Target, a DUF7668 domain-containing protein from an uncultured Deinococcus species: MSEVQGQAPAEIRRTVELLVHGDLLELINENLLHPQLLQITQTGQGGLPIIEKTIERYPGIMTMPPEEQFGHVTFYELRDRTTPGDVTQVILDLWFDEQVSDLSAIFETVPSRPDYGFRLSDVHVL

Starting minibinder, 65 residues: PPYPKKRPRRVLTPEDLRRYRRLKDIFLRRKGPEAYVDFSYFYQMSLEEQAEKLGMDVEELRALL

Predicted starting complex, target first:
């Protein structure tokens, strides 16, 4: 079990920018979704539509996190006896009206595509 | 229907993240991708309530987490 702090990779900032501006379909066009989230979205039963509704329930307007948040993200390596392959997560809290909320964007690496970097896997209250 | 309530931000551990991923995977496998809409409420349930919703024994579910 290990944790490392560092600068958020560029795809994470770009994903948050698109969430803040409400450009959720552009997440698909820029290949910023984890394959599992993309698959659920393409079924028409959930994924991005549920994320959109979740965001809309929050009072206020989503705003960019402070710049310093992107310089100090924590990378969580998910290693245990039941998890095959290396998966790294970054959890980034989302902000409304320039105040932090309990809603987080969850990013994961894709073990079958090590060239992908981080992709959005969920927007959820943890 | 009630909207998700804000709760105090807490420090998440790698174990918390593993449990989240395992619960999500178990829930979607047993309920299908259409159930994604319900996962937020399911995640907030107690372990016993989660097992009941999944049609599992609570000790069976505990062993998977």
């Amino acid at each position: 079990m290990s944790e490392v702090q560092g600068q958020a990779p560029a795809e994470i900032r770009r994903t948050v920018e698109l969430l803040v501006h409400g450009d959720l379909l552009e997440l698909i066009n820029e290949n910023l979704l984890h394959p599992q989230l993309l698959q659920i979205t393409q079924t028409g039963q959930g994924g991005l539509p549920i994320i959109e509704k979740t965001i809309e329930r929050y009072p206020g307007i989503m705003t960019m996190p402070p710049e310093e948040q992107f310089g100090h993200v924590t990378f969580y390596e998910l290693r245990d006896r039941t998890t095959p392959g290396d998966v790294t997560q970054v959890i980034l809290d989302l902000w409304f009206d320039e105040q932090v909320s309990d809603l987080s964007a969850i990013f994961e690496t894709v073990p079958s595509r090590p060239d992908y970097g981080f992709r959005l896997s969920d927007v959820h209250v943890l | 229907p009630p909207y998700p309530k804000k709760r105090p931000r807490r420090v998440l551990t790698p174990e918390d993240l593993r449990r989240y991923r395992r619960l999500k995977d178990i829930f979607l496998r047993r309920k299908g991708p259409e159930a994604y809409v319900d996962f937020s409420y399911f995640y907030q349930m107690s372990l016993e309530e989660q097992a009941e919703k999944l049609g599992m024994d609570v000790e069976e579910l505990r062993a998977l987490l």

The site spans target strands (including Y76, L78, I91, D122 and H124), helices (Q36, I40 and R57) and loops (D80, Q99 and the terminal L126). Every structure and binding verdict here is a computed prediction, untested by experiment. Each round makes substitutions in the binder and compares the result with the incumbent, the best design so far.

## Round 1

What follows from L to R at position 12, L to A at 17 and D to Y at 25?

The variant ranks lower than the starting design. Loop position 12 gains a charge, while the first helix loses bulk at 17 and a charge at 25. Neither design can be placed reliably on the target, so contacts offer no explanation.

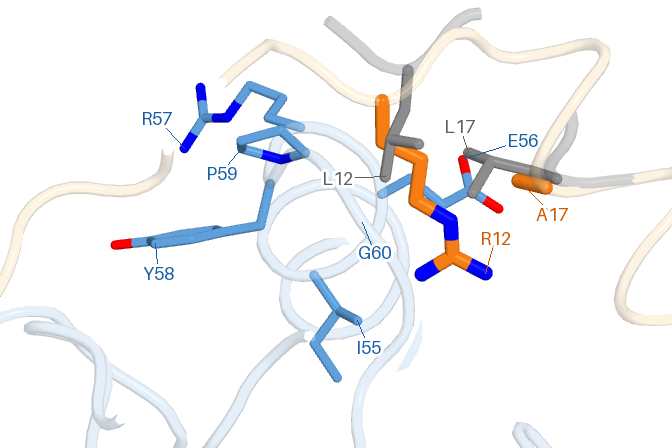
Positions 12 (L to R) and 17 (L to A) near target R57 and Y58, with old side chains gray, new ones orange and target residues blue. Throughout, dashed lines are the polar contacts of just the one model drawn; the discussion ignores those that don't recur across predictions.

## Round 2

How does the binder fare with P to I at position 14, K to S at 24 and Y to W at 36?

Predicted binding is reduced. The first helix loses a rigid proline and a positive charge, and a loop gains a larger ring, but the binder's placement stays uncertain.

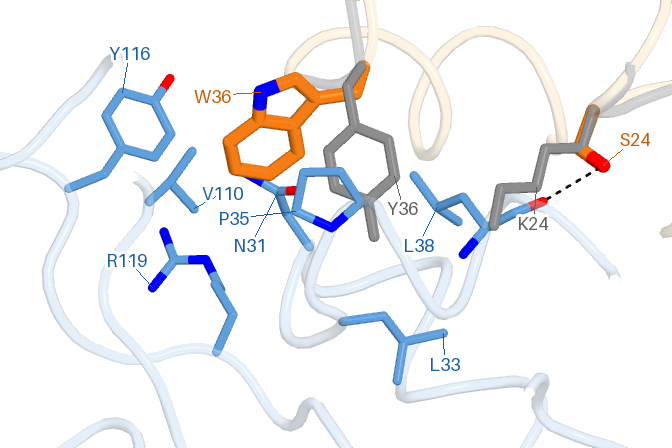
Positions 36 (Y to W) and 24 (K to S), with target L33, P35 and Y116.

## Round 3

What does Y to A at position 43 do alone?

It underperforms in silico. Removing this aromatic loop side chain may cost useful packing surface, though no dependable pose confirms that.

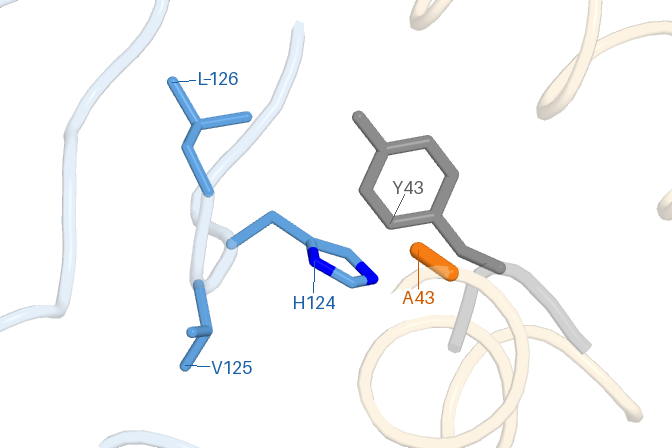
Y to A at position 43, with target H124, V125 and L126.

## Round 4

What about V to M at position 37?

This ranks lower. The loop residue stays hydrophobic but becomes longer and more flexible, and the binding mode remains unresolved.

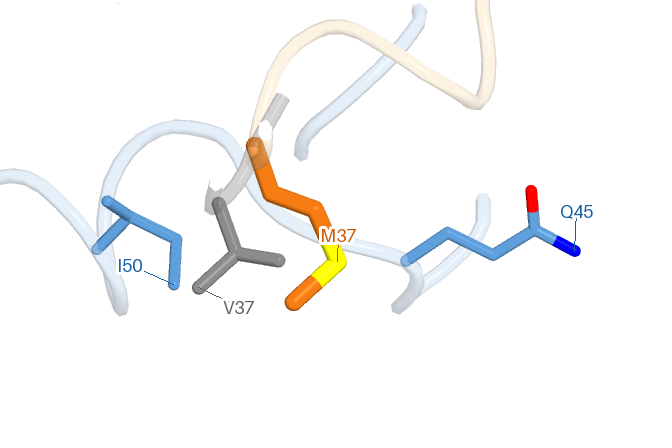
V to M at position 37, with target Q45 and I50.

## Round 5

What comes of Y to P at position 3, K to A at 6 and Y to A at 43?

The starting design outperforms this variant in silico. All three substitutions shrink loop side chains, and there is still no trustworthy interface to interpret.

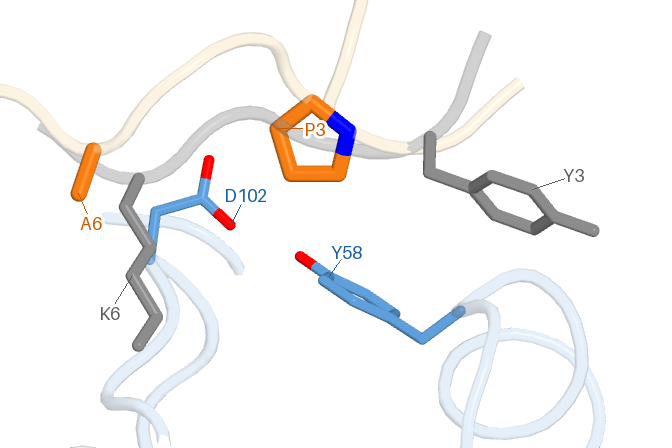
Positions 6 (K to A) and 3 (Y to P), with target Y58 and D102.

## Round 6

Where do R to H at position 9, R to Y at 10 and R to Q at 21 leave the design?

They leave it ranked lower. Positive charge is stripped from the opening loop and first helix, but with the pose undetermined, no specific lost contact can be blamed.

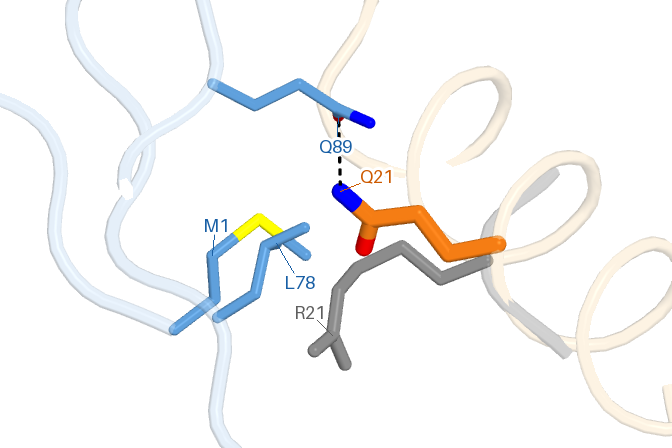
R to Q at position 21, with target M1, L78 and Q89.

## Round 7

What is the effect of R to M at position 7, L to K at 28 and Y to F at 36?

Predicted binding is reduced. Two loop residues become less polar and a helix leucine becomes charged, without the binder settling into a credible position.

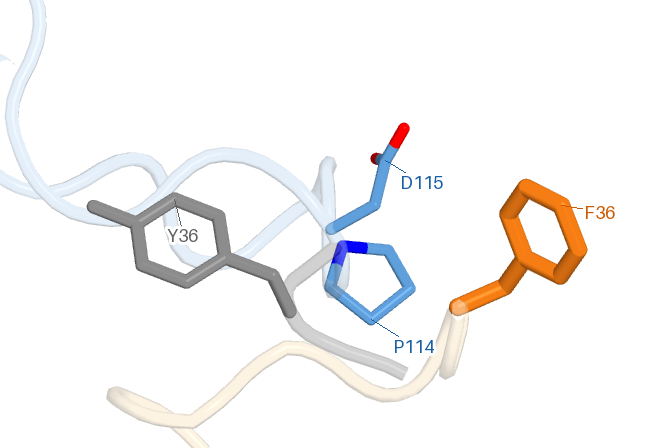
Y to F at position 36, with target P114 and D115.

## Round 8

How does R to E at position 22 compare?

This charge reversal in the first helix ranks lower. Its partners, if any, cannot be identified reliably, and the starting design remains the incumbent.

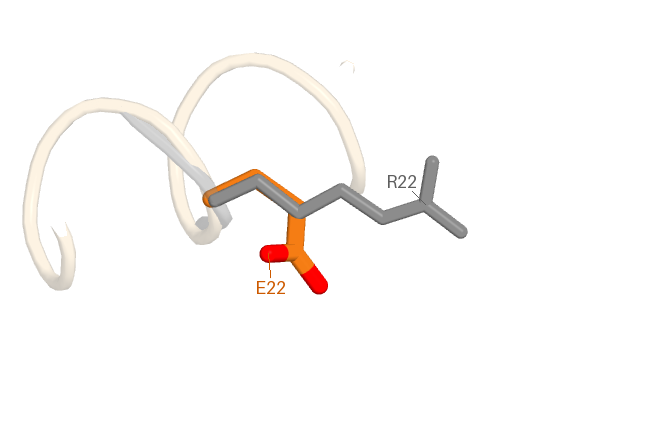
R to E at position 22, with no target residue near enough to draw.

## Round 9

What happens with K to Y at position 6, P to H at 14 and L to A at 17?

Predicted binding is greatly improved, and all three carry forward in a new incumbent. A well-defined pose emerges. The binder's Y6 rests against target Q99. In the first helix, H14 packs against target M1, E3 and L78, hydrogen bonding through its backbone to E3 and through its side chain to the backbone of E77. The binder's A17 meets target Y76.

Histidine offers hydrogen bonding that proline cannot, and alanine may let the helix sit closer. Credit belongs to the group, however, and A17 also appeared in the lower-ranked round 1.

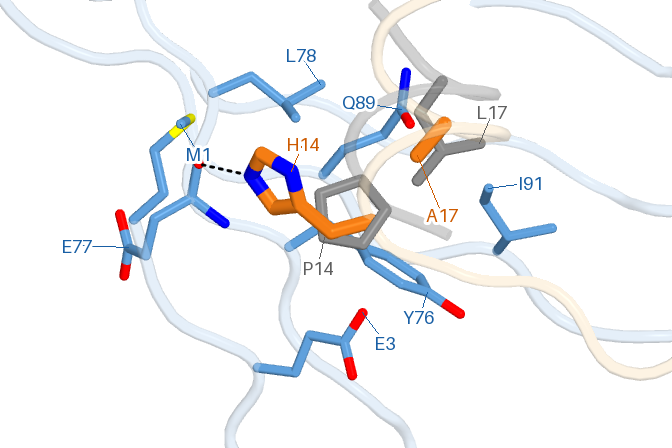
Positions 14 (P to H) and 17 (L to A), with target E3, Y76, E77 and L78.

## Round 10

What do L to R at position 12, D to Y at 25 and Q to H at 44 do to this incumbent?

The variant ranks far lower, and the pose becomes uncertain again. In the incumbent, the binder's L12 packs against target I91 and L126, D25 lies near the like-charged target D80, and Q44 has no consistent partner. Losing leucine's hydrophobic packing could outweigh any relief of repulsion in this pose, but the substitutions are not tested separately.

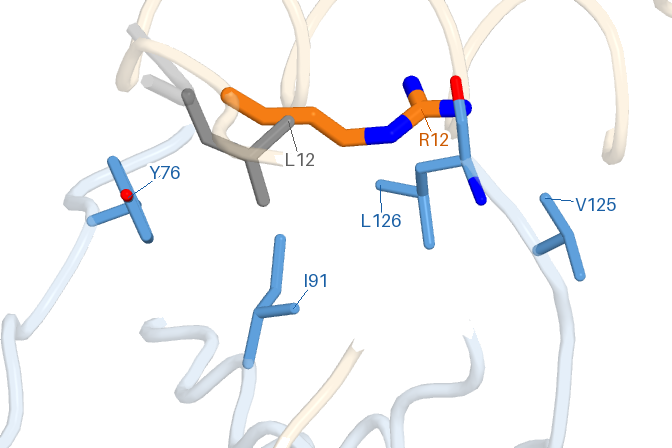
L to R at position 12, with target Y76, I91 and L126.

## Round 11

What results from Y to F at positions 3 and 6, with S to A at 40?

Predicted binding is sharply reduced, and no reliable pose survives. These binder loop residues had touched target P59, Q99 and H124, respectively. Each loses a hydroxyl, suggesting that polarity matters somewhere among them, although their contacts were packing rather than hydrogen bonds and do not explain so large a drop.

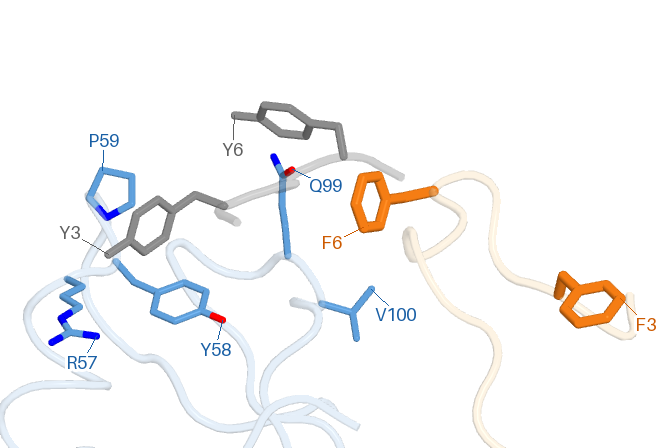
Y to F at positions 6 and 3, with target P59 and Q99.

## Round 12

How does F to H at position 39 perform?

It outperforms the incumbent in silico and replaces it. The binder's F39 packed against target H124, whereas H39 makes a backbone hydrogen bond to it, and the pose shifts. Binder Y20 moves from target H124 to D122, Y36 moves from target I40 to H124, and D38 gains a salt bridge with target R57. Binder E34 loses its packing against target Q45.

Phenylalanine has the same backbone, so the smaller, more polar ring probably helps indirectly, by allowing the loop to reseat.

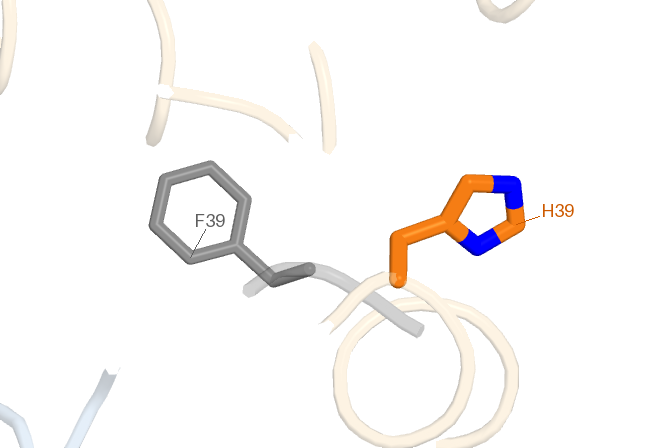
F to H at position 39, with no target residue near enough to draw.

## Round 13

What difference does R to K at position 7 make?

Predicted binding is essentially unchanged, so the incumbent keeps R7. Arginine only grazes target D102, while lysine packs against it. Both are positive, which may explain why either is tolerated beside this acidic residue.

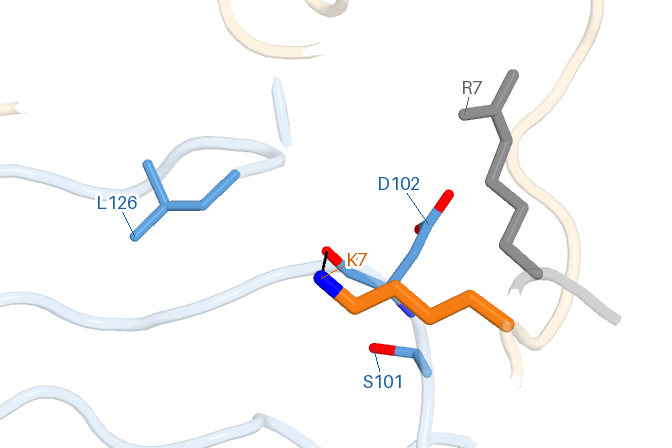
R to K at position 7, with target S101, D102 and L126.

## Round 14

What follows from P to Y at position 4, T to F at 13 and H to F at 14?

The design ranks lower. Binder Y4 gains packing against target Q99 and S101, while F13, like threonine, merely brushes target E3 and Y76. F14 keeps the backbone hydrogen bond to target E3 but cannot make histidine's side-chain bond to the E77 backbone. Elsewhere, binder Y20 loses its packing against target D122, and binder D38 its salt bridge with target R57. These losses plausibly outweigh the added aromatic surface.

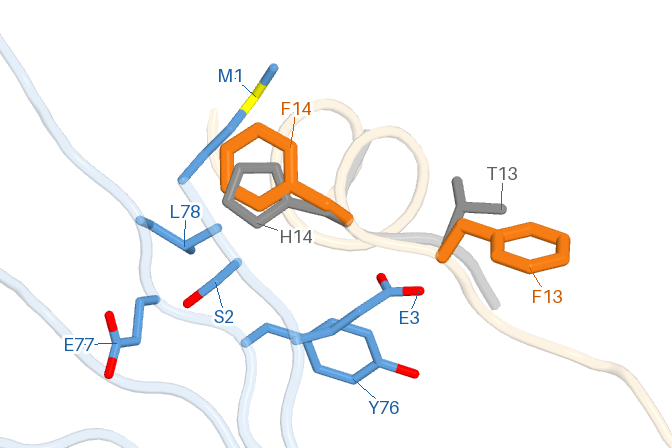
Positions 14 (H to F) and 13 (T to F), with target E3, Y76 and E77.

## Round 15

How do K to R at position 24, S to T at 40 and Y to P at 43 fare?

They underperform badly in silico. The binder's helical K24 packed against target D122 and formed a salt bridge with it; arginine pairs with target E108 instead, though both hydrogen bond to target S121. Binder T40 trades serine's hydrogen bond to target R57 for contacts with H124 and V125. P43 touches target H124 and L126, as tyrosine did, but with a smaller ring. Binder Y20 also leaves target D122, so a weakened hold on that aspartate is one possible cause.

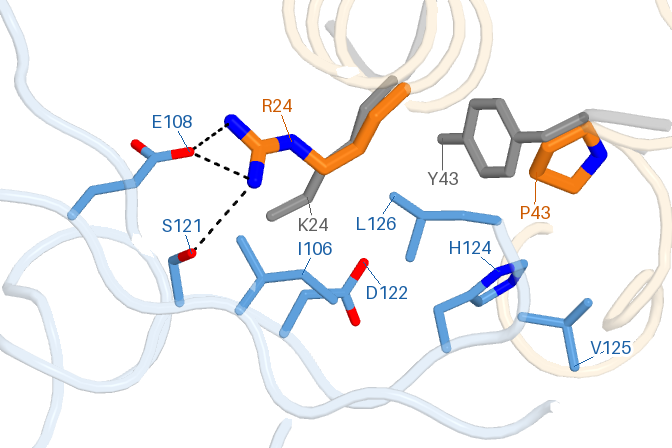
Positions 24 (K to R) and 43 (Y to P), with target E108, D122, H124 and L126.

## Round 16

With H39 in place, what do L to R at position 12, D to Y at 25 and Q to H at 44 do?

Predicted binding is improved, and all three are kept. Binder D25 had no consistent partner in this pose, whereas Y25 packs against target Q36, T83 and P84. H44 touches target L126, as glutamine did. R12 retains a backbone hydrogen bond to target Y76 but gives up leucine's packing against I91.

Binder R9 now packs against target I91 and L126, perhaps compensating, and R10 gains a backbone-to-backbone hydrogen bond with L126, although Y20 loses its packing against target D122. The same substitutions ranked far lower in round 10, so their predicted value depends on position 39, probably through the shifted pose.

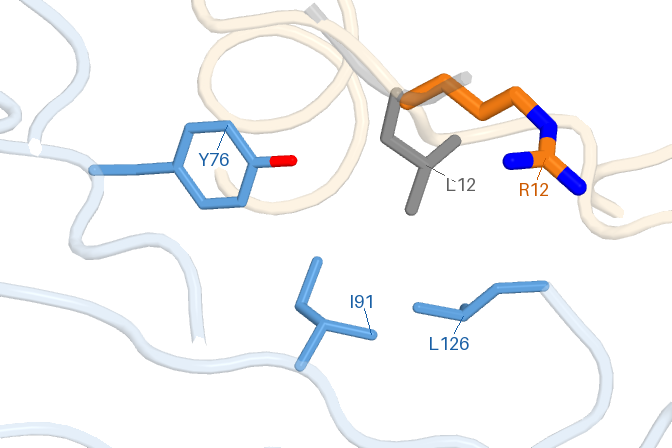
L to R at position 12, with target Y76, I91 and L126.

## What the predictions favor

The round 16 design is the overall best, ranking far higher than the start, with a confidently modelled interface: PPYPKYRPRRVRTHEDARRYRRLKYIFLRRKGPEAYVDHSYFYHMSLEEQAEKLGMDVEELRALL

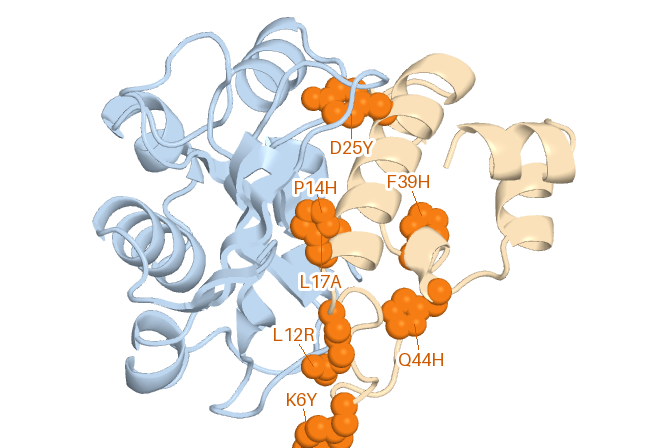
The final complex, with the target pale blue, the binder pale orange and side chains differing from the start as orange spheres.

Along the binder's first helix, the predictions favor a hydrogen-bonding histidine at 14 near target E77, a small residue at 17 against Y76 and L78, and tyrosine at 25 against T83 and P84. Positive side chains suit the target's acidic residues: binder R9, R21, R22 and K24 pair with D93, E108, D80 and D122, respectively.

The binder's loops hold the target's tail. R10 and V11 bond to the L126 backbone, while tyrosines 36, 41 and 43 cover D122, H124, V125 and L126. Tyrosine at binder position 6 meets target Q99, and histidine is preferred to phenylalanine at 39, the only improvement traced to a single substitution.

The predictions disfavor combinations that strip hydroxyls from binder positions 3, 6 and 40, remove the polar ring at 14, or pull residue 24 away from target D122. Those cautions rest on grouped substitutions, and a group that ranks lower in one pose can rank higher in another.